# Side-chain replacements in a minibinder against an Spx/MgsR family regulator

The target is a transcriptional regulator of the Spx/MgsR family from Bacillota, or possibly one domain of it. The binding site spans loops and neighboring helices, where lysines and arginines lie among small and polar residues.

Target sequence: MALLFIEYPKCSTCQKAKRWLDSRAIAYEDRHIVEENPTEEELTAWIQKSGMPIKKFWNTSGQLYRQMELSRKLPEMSLEDQIKLLSTNGMLCKRPILVGEDFVLTGFREKEWEERISR

Starting design, a helical minibinder of 88 residues: GEPLKIPDSELYRLVAEQREKFMDEAFRNLKGAEAAAERRYRKIAKYLTAEERREFDEVVAMYRRSGDPGDFFNAAGEFFEEVAEEYQ

Backbone model:
């Protein structure tokens, strides 16, 4: 079954993850995180499937994140409101996002990806 | 060259510190983001692998191709975050 790989082409982390997938001949669908940004429905499902806190889905090193003062504002926001905001602009999302049948990962850490994919 | 060895926990702390300093400095002066990134990178470069050093060079090269300081801010911030996570 093909994985869904959601990425920003200018992001070096995404390029590294893509090279890693390609080097192992792992099949995936490639999706642009800005042009086809995650929807509220997708984020709701992915956060639940991942078992990770929503913080793992935020691009906390991004200029937009800092410009909007989200480190201060997010603790005061409901999960629902955070998901709505996160769905408004793909540059707010942590990338890449890898969506599998029974897992979701954000960011690229080779050991984590190897553990989940080689199962 | 061969990177200088320090414990991963110490390298994590050093890189995380440089990430925060980069973010603060570059956000205040976006025109100076490349210089800020190079200053912060210089603090850690001797502990990084050849691959990690090449990744930083690519971030700088990408900026010079695009010329967009916002794109550079994002790319450099991601570089420092990614490196820190490697040693966490």
């Amino acid at each position: 079954m093909a994985l869904l790989f959601i990425e920003y082409p200018k992001c070096s982390t995404c390029q590294k993850a893509k090279r890693w997938l390609d080097s192992r001949a792992i099949a995936y669908e490639d999706r642009h995180i800005v042009e086809e940004n995650p929807t509220e429905e997708e984020l709701t499902a992915w956060i639940q499937k991942s078992g990770m806190p929503i913080k793992k889905f935020w691009n906390t090193s991004g200029q937009l994140y800092r410009q909007m003062e989200l480190s201060r504002k997010l603790p005061e926001m409901s999960l629902e409101d955070q998901i709505k905001l996160l769905s408004t602009n793909g540059m707010l999302c942590k990338r890449p996002i890898l969506v599998g049948e029974d897992f979701v990962l954000t960011g690229f850490r080779e050991k984590e990806w190897e553990e989940r994919i080689s199962r | 060259g061969e990177p200088l060895k320090i414990p991963d926990s110490e390298l994590y702390r050093l890189v995380a510190e440089q990430r925060e300093k980069f973010m603060d400095e570059a956000f205040r002066n976006l025109k100076g983001a490349e210089a800020a990134a190079e200053r912060r990178y210089r603090k850690i470069a001797k502990y990084l692998t050849a691959e990690e050093r090449r990744e930083f060079d690519e971030v700088v090269a990408m900026y010079r191709r695009s010329g967009d300081p916002g794109d550079f801010f994002n790319a450099a911030g991601e570089f420092f975050e990614e490196v820190a996570e490697e040693y966490q």

At the start, binder helix 1 lies against target Ser61, Arg66 and Gln67, and helix 3 meets target Lys10 and Lys16. Helix 4 crosses the site, reaching target Lys10, Thr13, Ser61 to Gln63, Lys94 and Arg95.

None of these binders has been made or assayed, and all structures and binding effects are predictions. Each variant is built on the working design, meaning the best so far, and is compared with it.

1. R19K changes Arg19 in binder helix 1, which hydrogen-bonds to target Ser61. Predicted affinity for this variant stays about the same. Lys19 makes no stable contact with the target, and binder Glu81 loses its links to target Ser61 and Lys94. A new backbone hydrogen bond between binder Glu85 and target Arg109 may partly compensate.

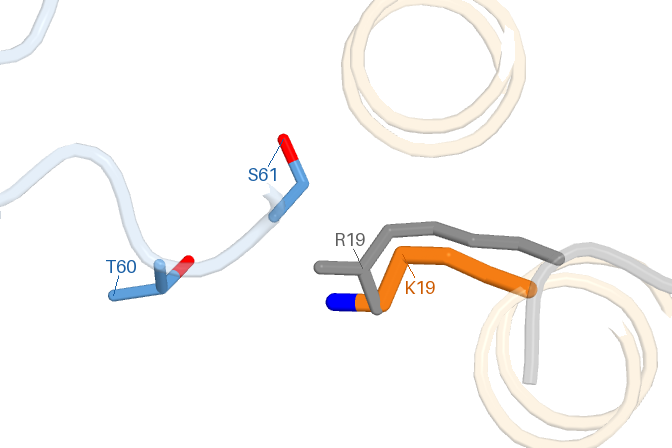
R19K is shown near target Thr60 and Ser61, with the old side chain in gray, the new one in orange and target residues in blue. These views use one predicted model apiece and draw its polar contacts as dashes; a bond that most other predictions lack is treated as absent in the text.

2. R19F puts an aromatic ring in place of the same arginine, the partner of target Ser61. Modelled affinity relative to the working design stays roughly level. Phe19 rests against Ser61, and several contacts shift elsewhere. With both lysine and phenylalanine tolerated, the arginine's hydrogen bond appears dispensable.

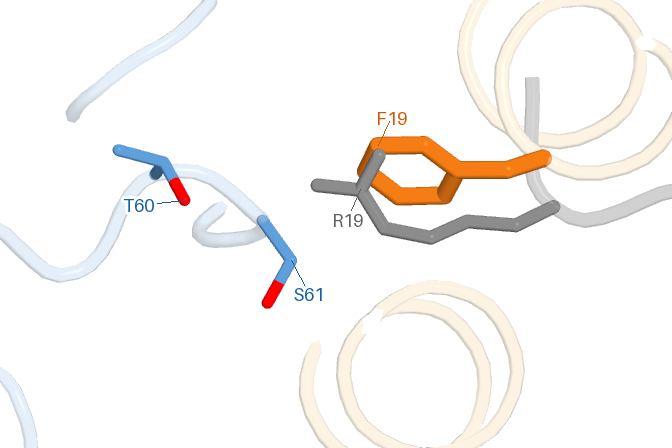
R19F is shown with target Thr60 and Ser61.

3. D24W replaces Asp24 in binder helix 1, which forms a salt bridge with target Arg66. In the modelled complex, this is an affinity-reducing change. The variant cannot be placed reliably on the target, so its contacts are unknown, but losing the charge pair is a plausible cause.

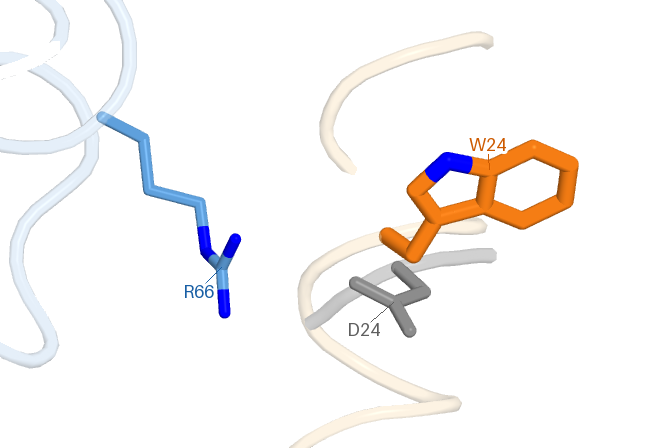
D24W is shown with target Arg66.

4. E85L exchanges Glu85 in binder helix 4, a salt-bridge partner of target Lys94, for a nonpolar residue. The prediction amounts to a neutral change. Leu85 only grazes target Arg109. The lost bridge may matter little because binder Glu81 also pairs with Lys94.

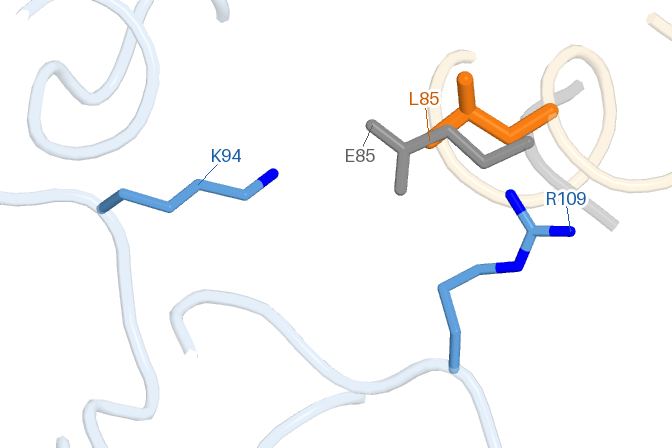
E85L is shown with target Lys94 and Arg109.

5. E55D shortens Glu55 in binder helix 3, which lies against target Lys16 and forms a salt bridge with it. With this replacement, the binder is expected to bind better, and the variant becomes the working design. Asp55 keeps the bridge. No new contact explains the gain, though a shorter side chain may give up less freedom of movement on pairing with the lysine.

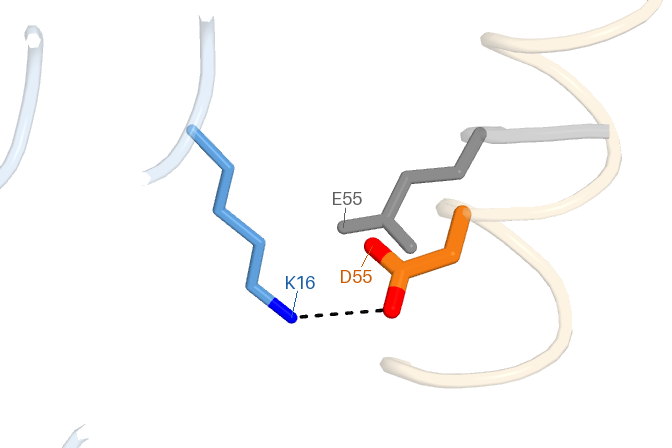
E55D is shown with target Lys16.

6. G77H adds a side chain at Gly77 in binder helix 4, which lightly brushes target Ser61. The replacement is predicted to disfavor complex formation strongly, and no dependable bound arrangement emerges. Glycine probably lets the helix approach the target loop closely, leaving too little room for an imidazole ring.

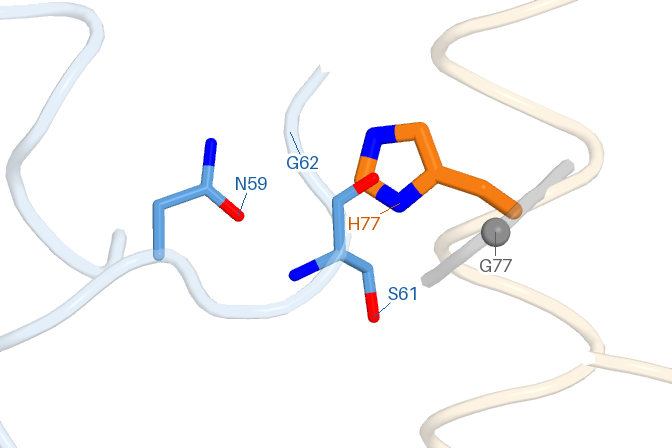
G77H is shown with target Asn59, Ser61 and Gly62.

7. D24W again replaces the binder aspartate that pairs with target Arg66, now in the design carrying Asp55. Predicted affinity goes down sharply. Trp24 makes only glancing contact with Arg66. New hydrogen bonds, from the binder's Gly77 backbone to target Ser61 and from binder Glu81 to target Thr60, apparently cannot make up for the missing salt bridge.

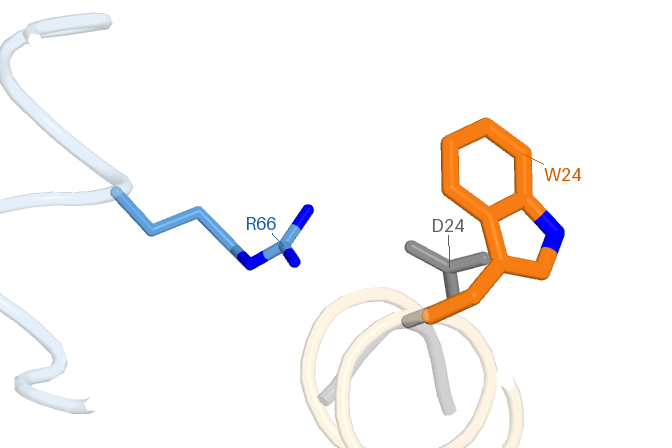
D24W is shown in the Asp55 design, with target Arg66.

8. F27N substitutes a small amide for Phe27 in binder helix 1, whose ring lies against target Arg66 and Gln67. Computed affinity remains about level with that of the working design. Asn27 keeps the contact with Arg66 but not Gln67, and binder Glu51 loses a salt bridge to target Lys16. These losses may be offset as binder Arg19 hydrogen-bonds to the backbone of target Thr60 and binder Glu81 settles against target Ser61.

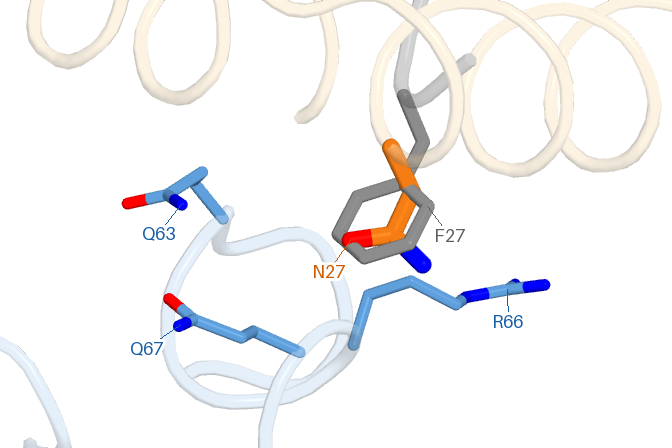
F27N is shown with target Gln63, Arg66 and Gln67.

9. F27S places a still smaller residue where binder Phe27 meets target Arg66 and Gln67. The change is predicted to reduce affinity greatly, and the binder's position on the target becomes uncertain. Since asparagine is tolerated, polarity alone is an unlikely cause; serine may be too short to reach Arg66.

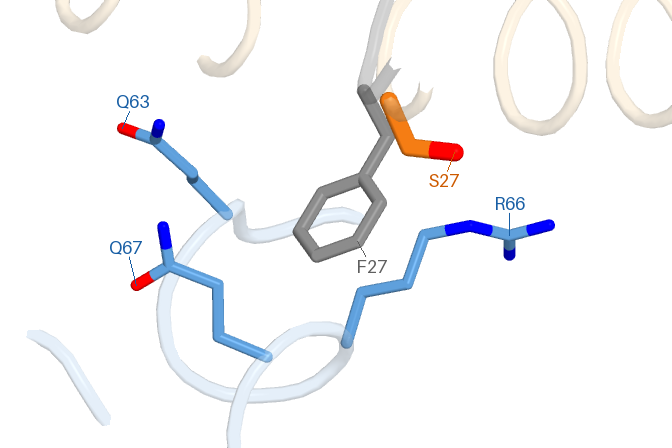
F27S is shown with target Gln63, Arg66 and Gln67.

10. G77T introduces a branched side chain at binder Gly77, just within reach of target Ser61. The predicted result is a large setback, with no trustworthy model of the complex. Threonine and histidine differ in size and chemistry yet fare alike, which suggests that space here is very limited.

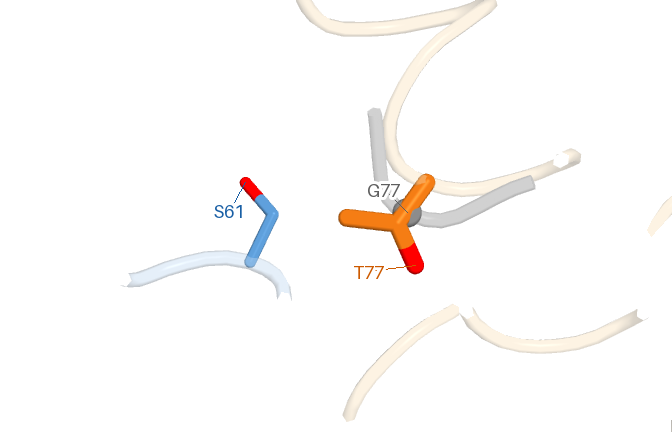
G77T is shown with target Ser61.

11. V59Y enlarges Val59 in binder helix 3, which makes marginal contact with target Ser12. The resulting binder is expected to bind less well. Tyr59 nevertheless rests on Ser12 and hydrogen-bonds to target Thr13, while binder Tyr63 and Arg19 gain contacts with target Lys10 and Thr60, respectively. These added contacts do not explain the decline.

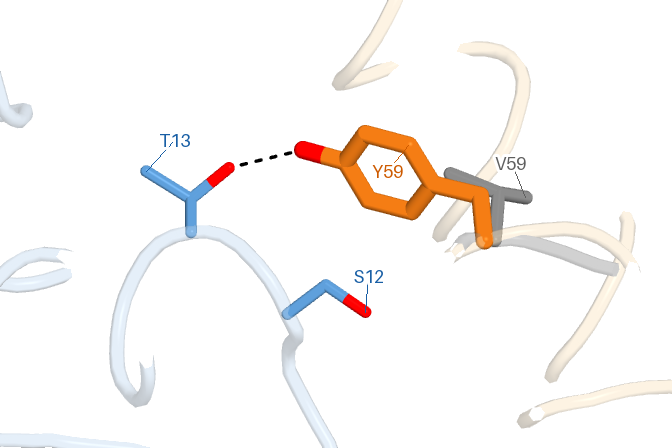
V59Y is shown with target Ser12 and Thr13.

12. D55Y replaces binder Asp55, which forms a salt bridge with target Lys16. In the prediction, it disfavors complex formation. Tyr55 hydrogen-bonds to target Thr13 instead. That neutral bond is probably a poor substitute for the charge pairing that both aspartate and glutamate provide.

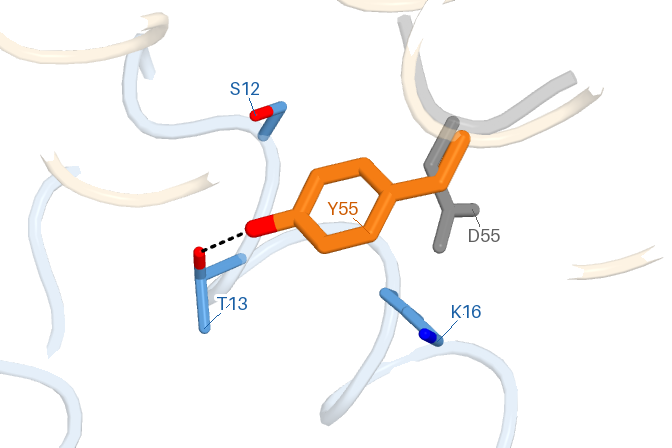
D55Y is shown with target Ser12, Thr13 and Lys16.

13. M23Y changes Met23 in binder helix 1, which sits against target Ser61 and Arg66. Predicted affinity drops steeply, and the binding geometry is left unresolved. A flexible methionine may fit a space that the broad, rigid tyrosine ring cannot.

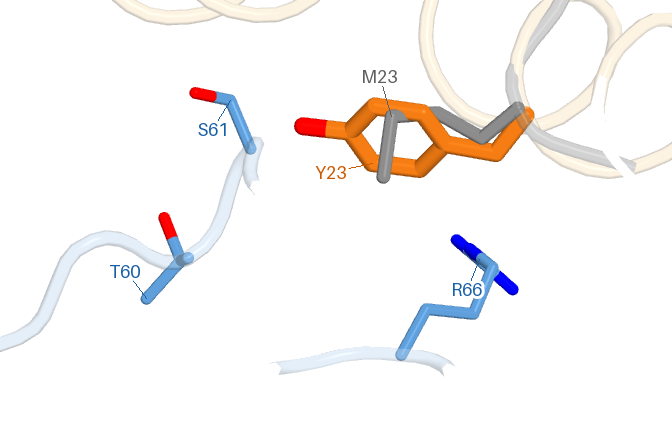
M23Y is shown with target Thr60, Ser61 and Arg66.

14. N74L replaces Asn74 in binder helix 4, which hydrogen-bonds to the backbone of target Gln63. Computed affinity falls far below that of the working design, and no reliable complex is obtained. Leucine is similar in size, but its side chain cannot hydrogen-bond, so it may bury polar target groups without giving them a partner.

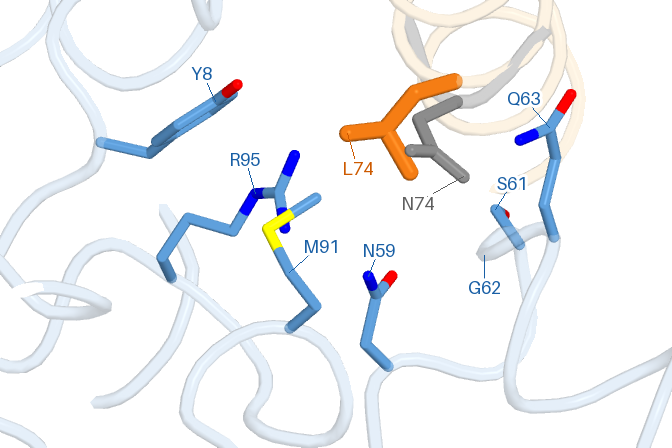
N74L is shown with target Tyr8, Asn59, Ser61, Gly62, Gln63, Met91 and Arg95.

15. F27H gives binder position 27 a smaller, polar ring where phenylalanine contacts target Arg66 and Gln67. For the modelled complex, the change is affinity-reducing. His27 touches both residues still, and binder Arg19 gains a hydrogen bond to the backbone of target Thr60. The contacts leave it unclear why histidine fares worse when asparagine does not.

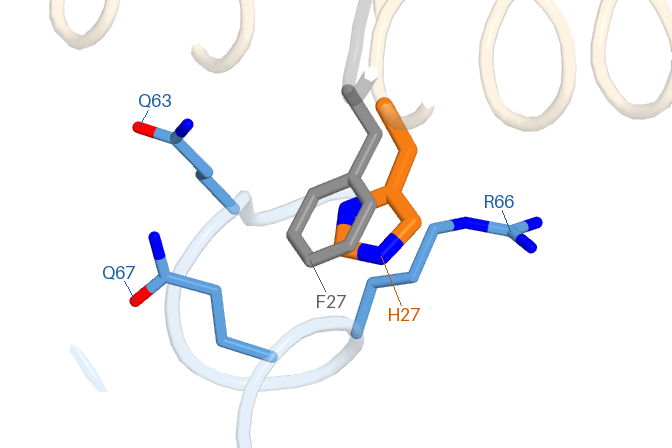
F27H is shown with target Gln63, Arg66 and Gln67.

16. N74F puts a large nonpolar ring at binder Asn74, the partner of the target's Gln63 backbone. The computed outcome is a major setback, and the variant has no well-defined placement on the target. As with leucine, the likely problem is a side chain unable to hydrogen-bond in polar surroundings, here perhaps compounded by bulk.

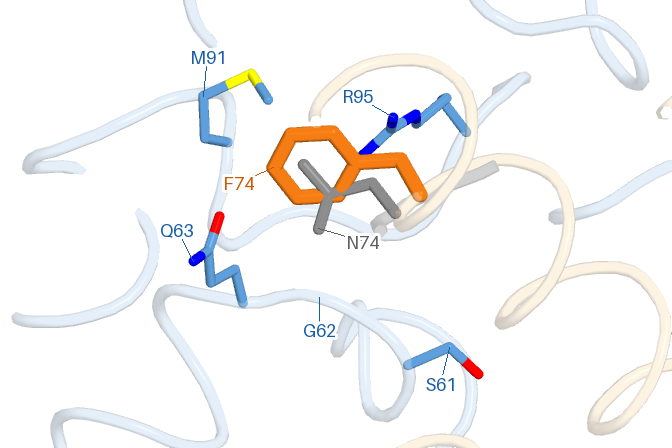
N74F is shown with target Ser61, Gly62, Gln63, Met91 and Arg95.

17. F73Y adds a hydroxyl to Phe73 in binder helix 4, which covers target Gly62 and Gln63. The binder is predicted to bind better, and F73Y joins E55D in the working design. Tyr73 keeps both contacts. Binder Glu86 gains a salt bridge with target Arg109, while binder Met23 no longer packs against target Arg66. The hydroxyl has no evident partner on the target, so the benefit may be indirect.

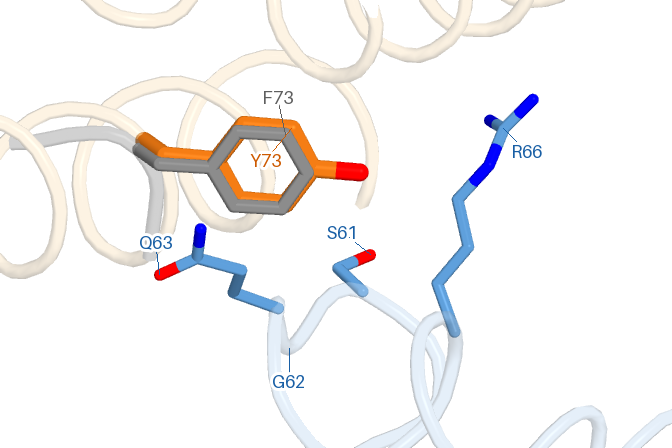
F73Y is shown with target Ser61, Gly62, Gln63 and Arg66.

18. N74H substitutes a polar ring for binder Asn74, still hydrogen-bonded to the backbone of target Gln63. It is expected to leave complex formation essentially unaffected and is not carried forward. His74 hydrogen-bonds to target Asn59 and lies against target Ser61 and Arg95. Binder Glu78 gains polar contacts, while binder Glu51, Met62 and Tyr73 lose contacts. The contrast with leucine and phenylalanine suggests that hydrogen bonding matters more here than exact shape.

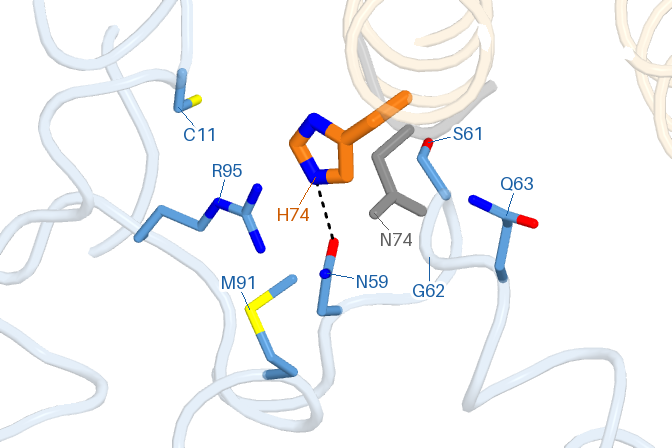
N74H is shown with target Cys11, Asn59, Ser61, Gly62, Gln63, Met91 and Arg95.

19. A75N extends Ala75 in binder helix 4, which scarcely reaches target Ser12. Predicted affinity goes up markedly, and the replacement is kept. Asn75 hydrogen-bonds to the backbone of target Lys10 and Ser12 and to the Ser12 side chain, and it fits against target Cys11 and Ser12. Binder Met62 and Asp71 gain packing with target Gln15 and Tyr8, respectively, and binder Asn74 trades its bond to target Gln63 for one to target Asn59. The gain probably comes from the amide engaging polar groups that alanine cannot satisfy.

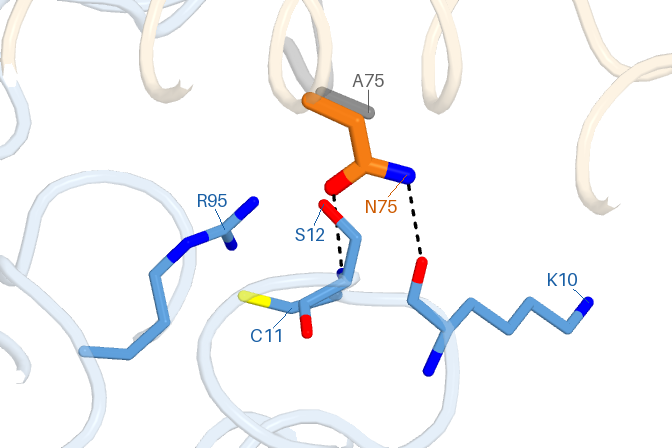
A75N is shown with target Lys10, Cys11, Ser12 and Arg95.

The best design overall is E55D/F73Y/A75N. It is predicted to bind far better than the starting design, and its interface is modelled with confidence.

Final sequence: GEPLKIPDSELYRLVAEQREKFMDEAFRNLKGAEAAAERRYRKIAKYLTAEERRDFDEVVAMYRRSGDPGDFYNNAGEFFEEVAEEYQ

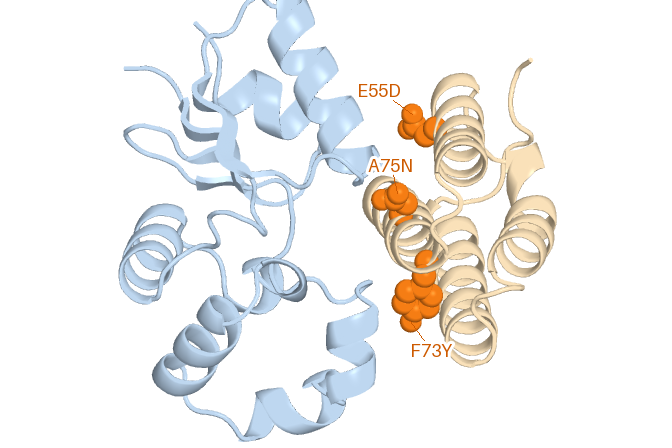
The whole final complex is shown with the target in pale blue, the binder in pale orange and the side chains that differ from the start as orange spheres.

For this target, the predictions favor a closely fitting binder helix 4 that supplies hydrogen bonds. Asparagine at position 75, facing target Lys10 to Ser12, gives the largest predicted gain. Binder position 74 calls for a hydrogen-bonding side chain, asparagine or histidine, and tyrosine is preferred to phenylalanine at 73. Position 77, beside target Ser61, is best left as glycine.

Around this helix, the predictions favor aspartate at binder positions 24 and 55, opposite target Arg66 and Lys16, along with methionine at binder position 23 and phenylalanine or asparagine at 27. Binder Glu78, Glu81 and Glu86 also pair with basic target residues in the final model, although no variant replaces them. Binder positions 19 and 85 tolerate the replacements tried.

The binder changes to avoid are aromatic residues in place of the acids at 24 and 55, nonpolar side chains at 74, added bulk at 23, 59 or 77, and serine or histidine at 27. Additional contacts alone do not ensure better predicted binding.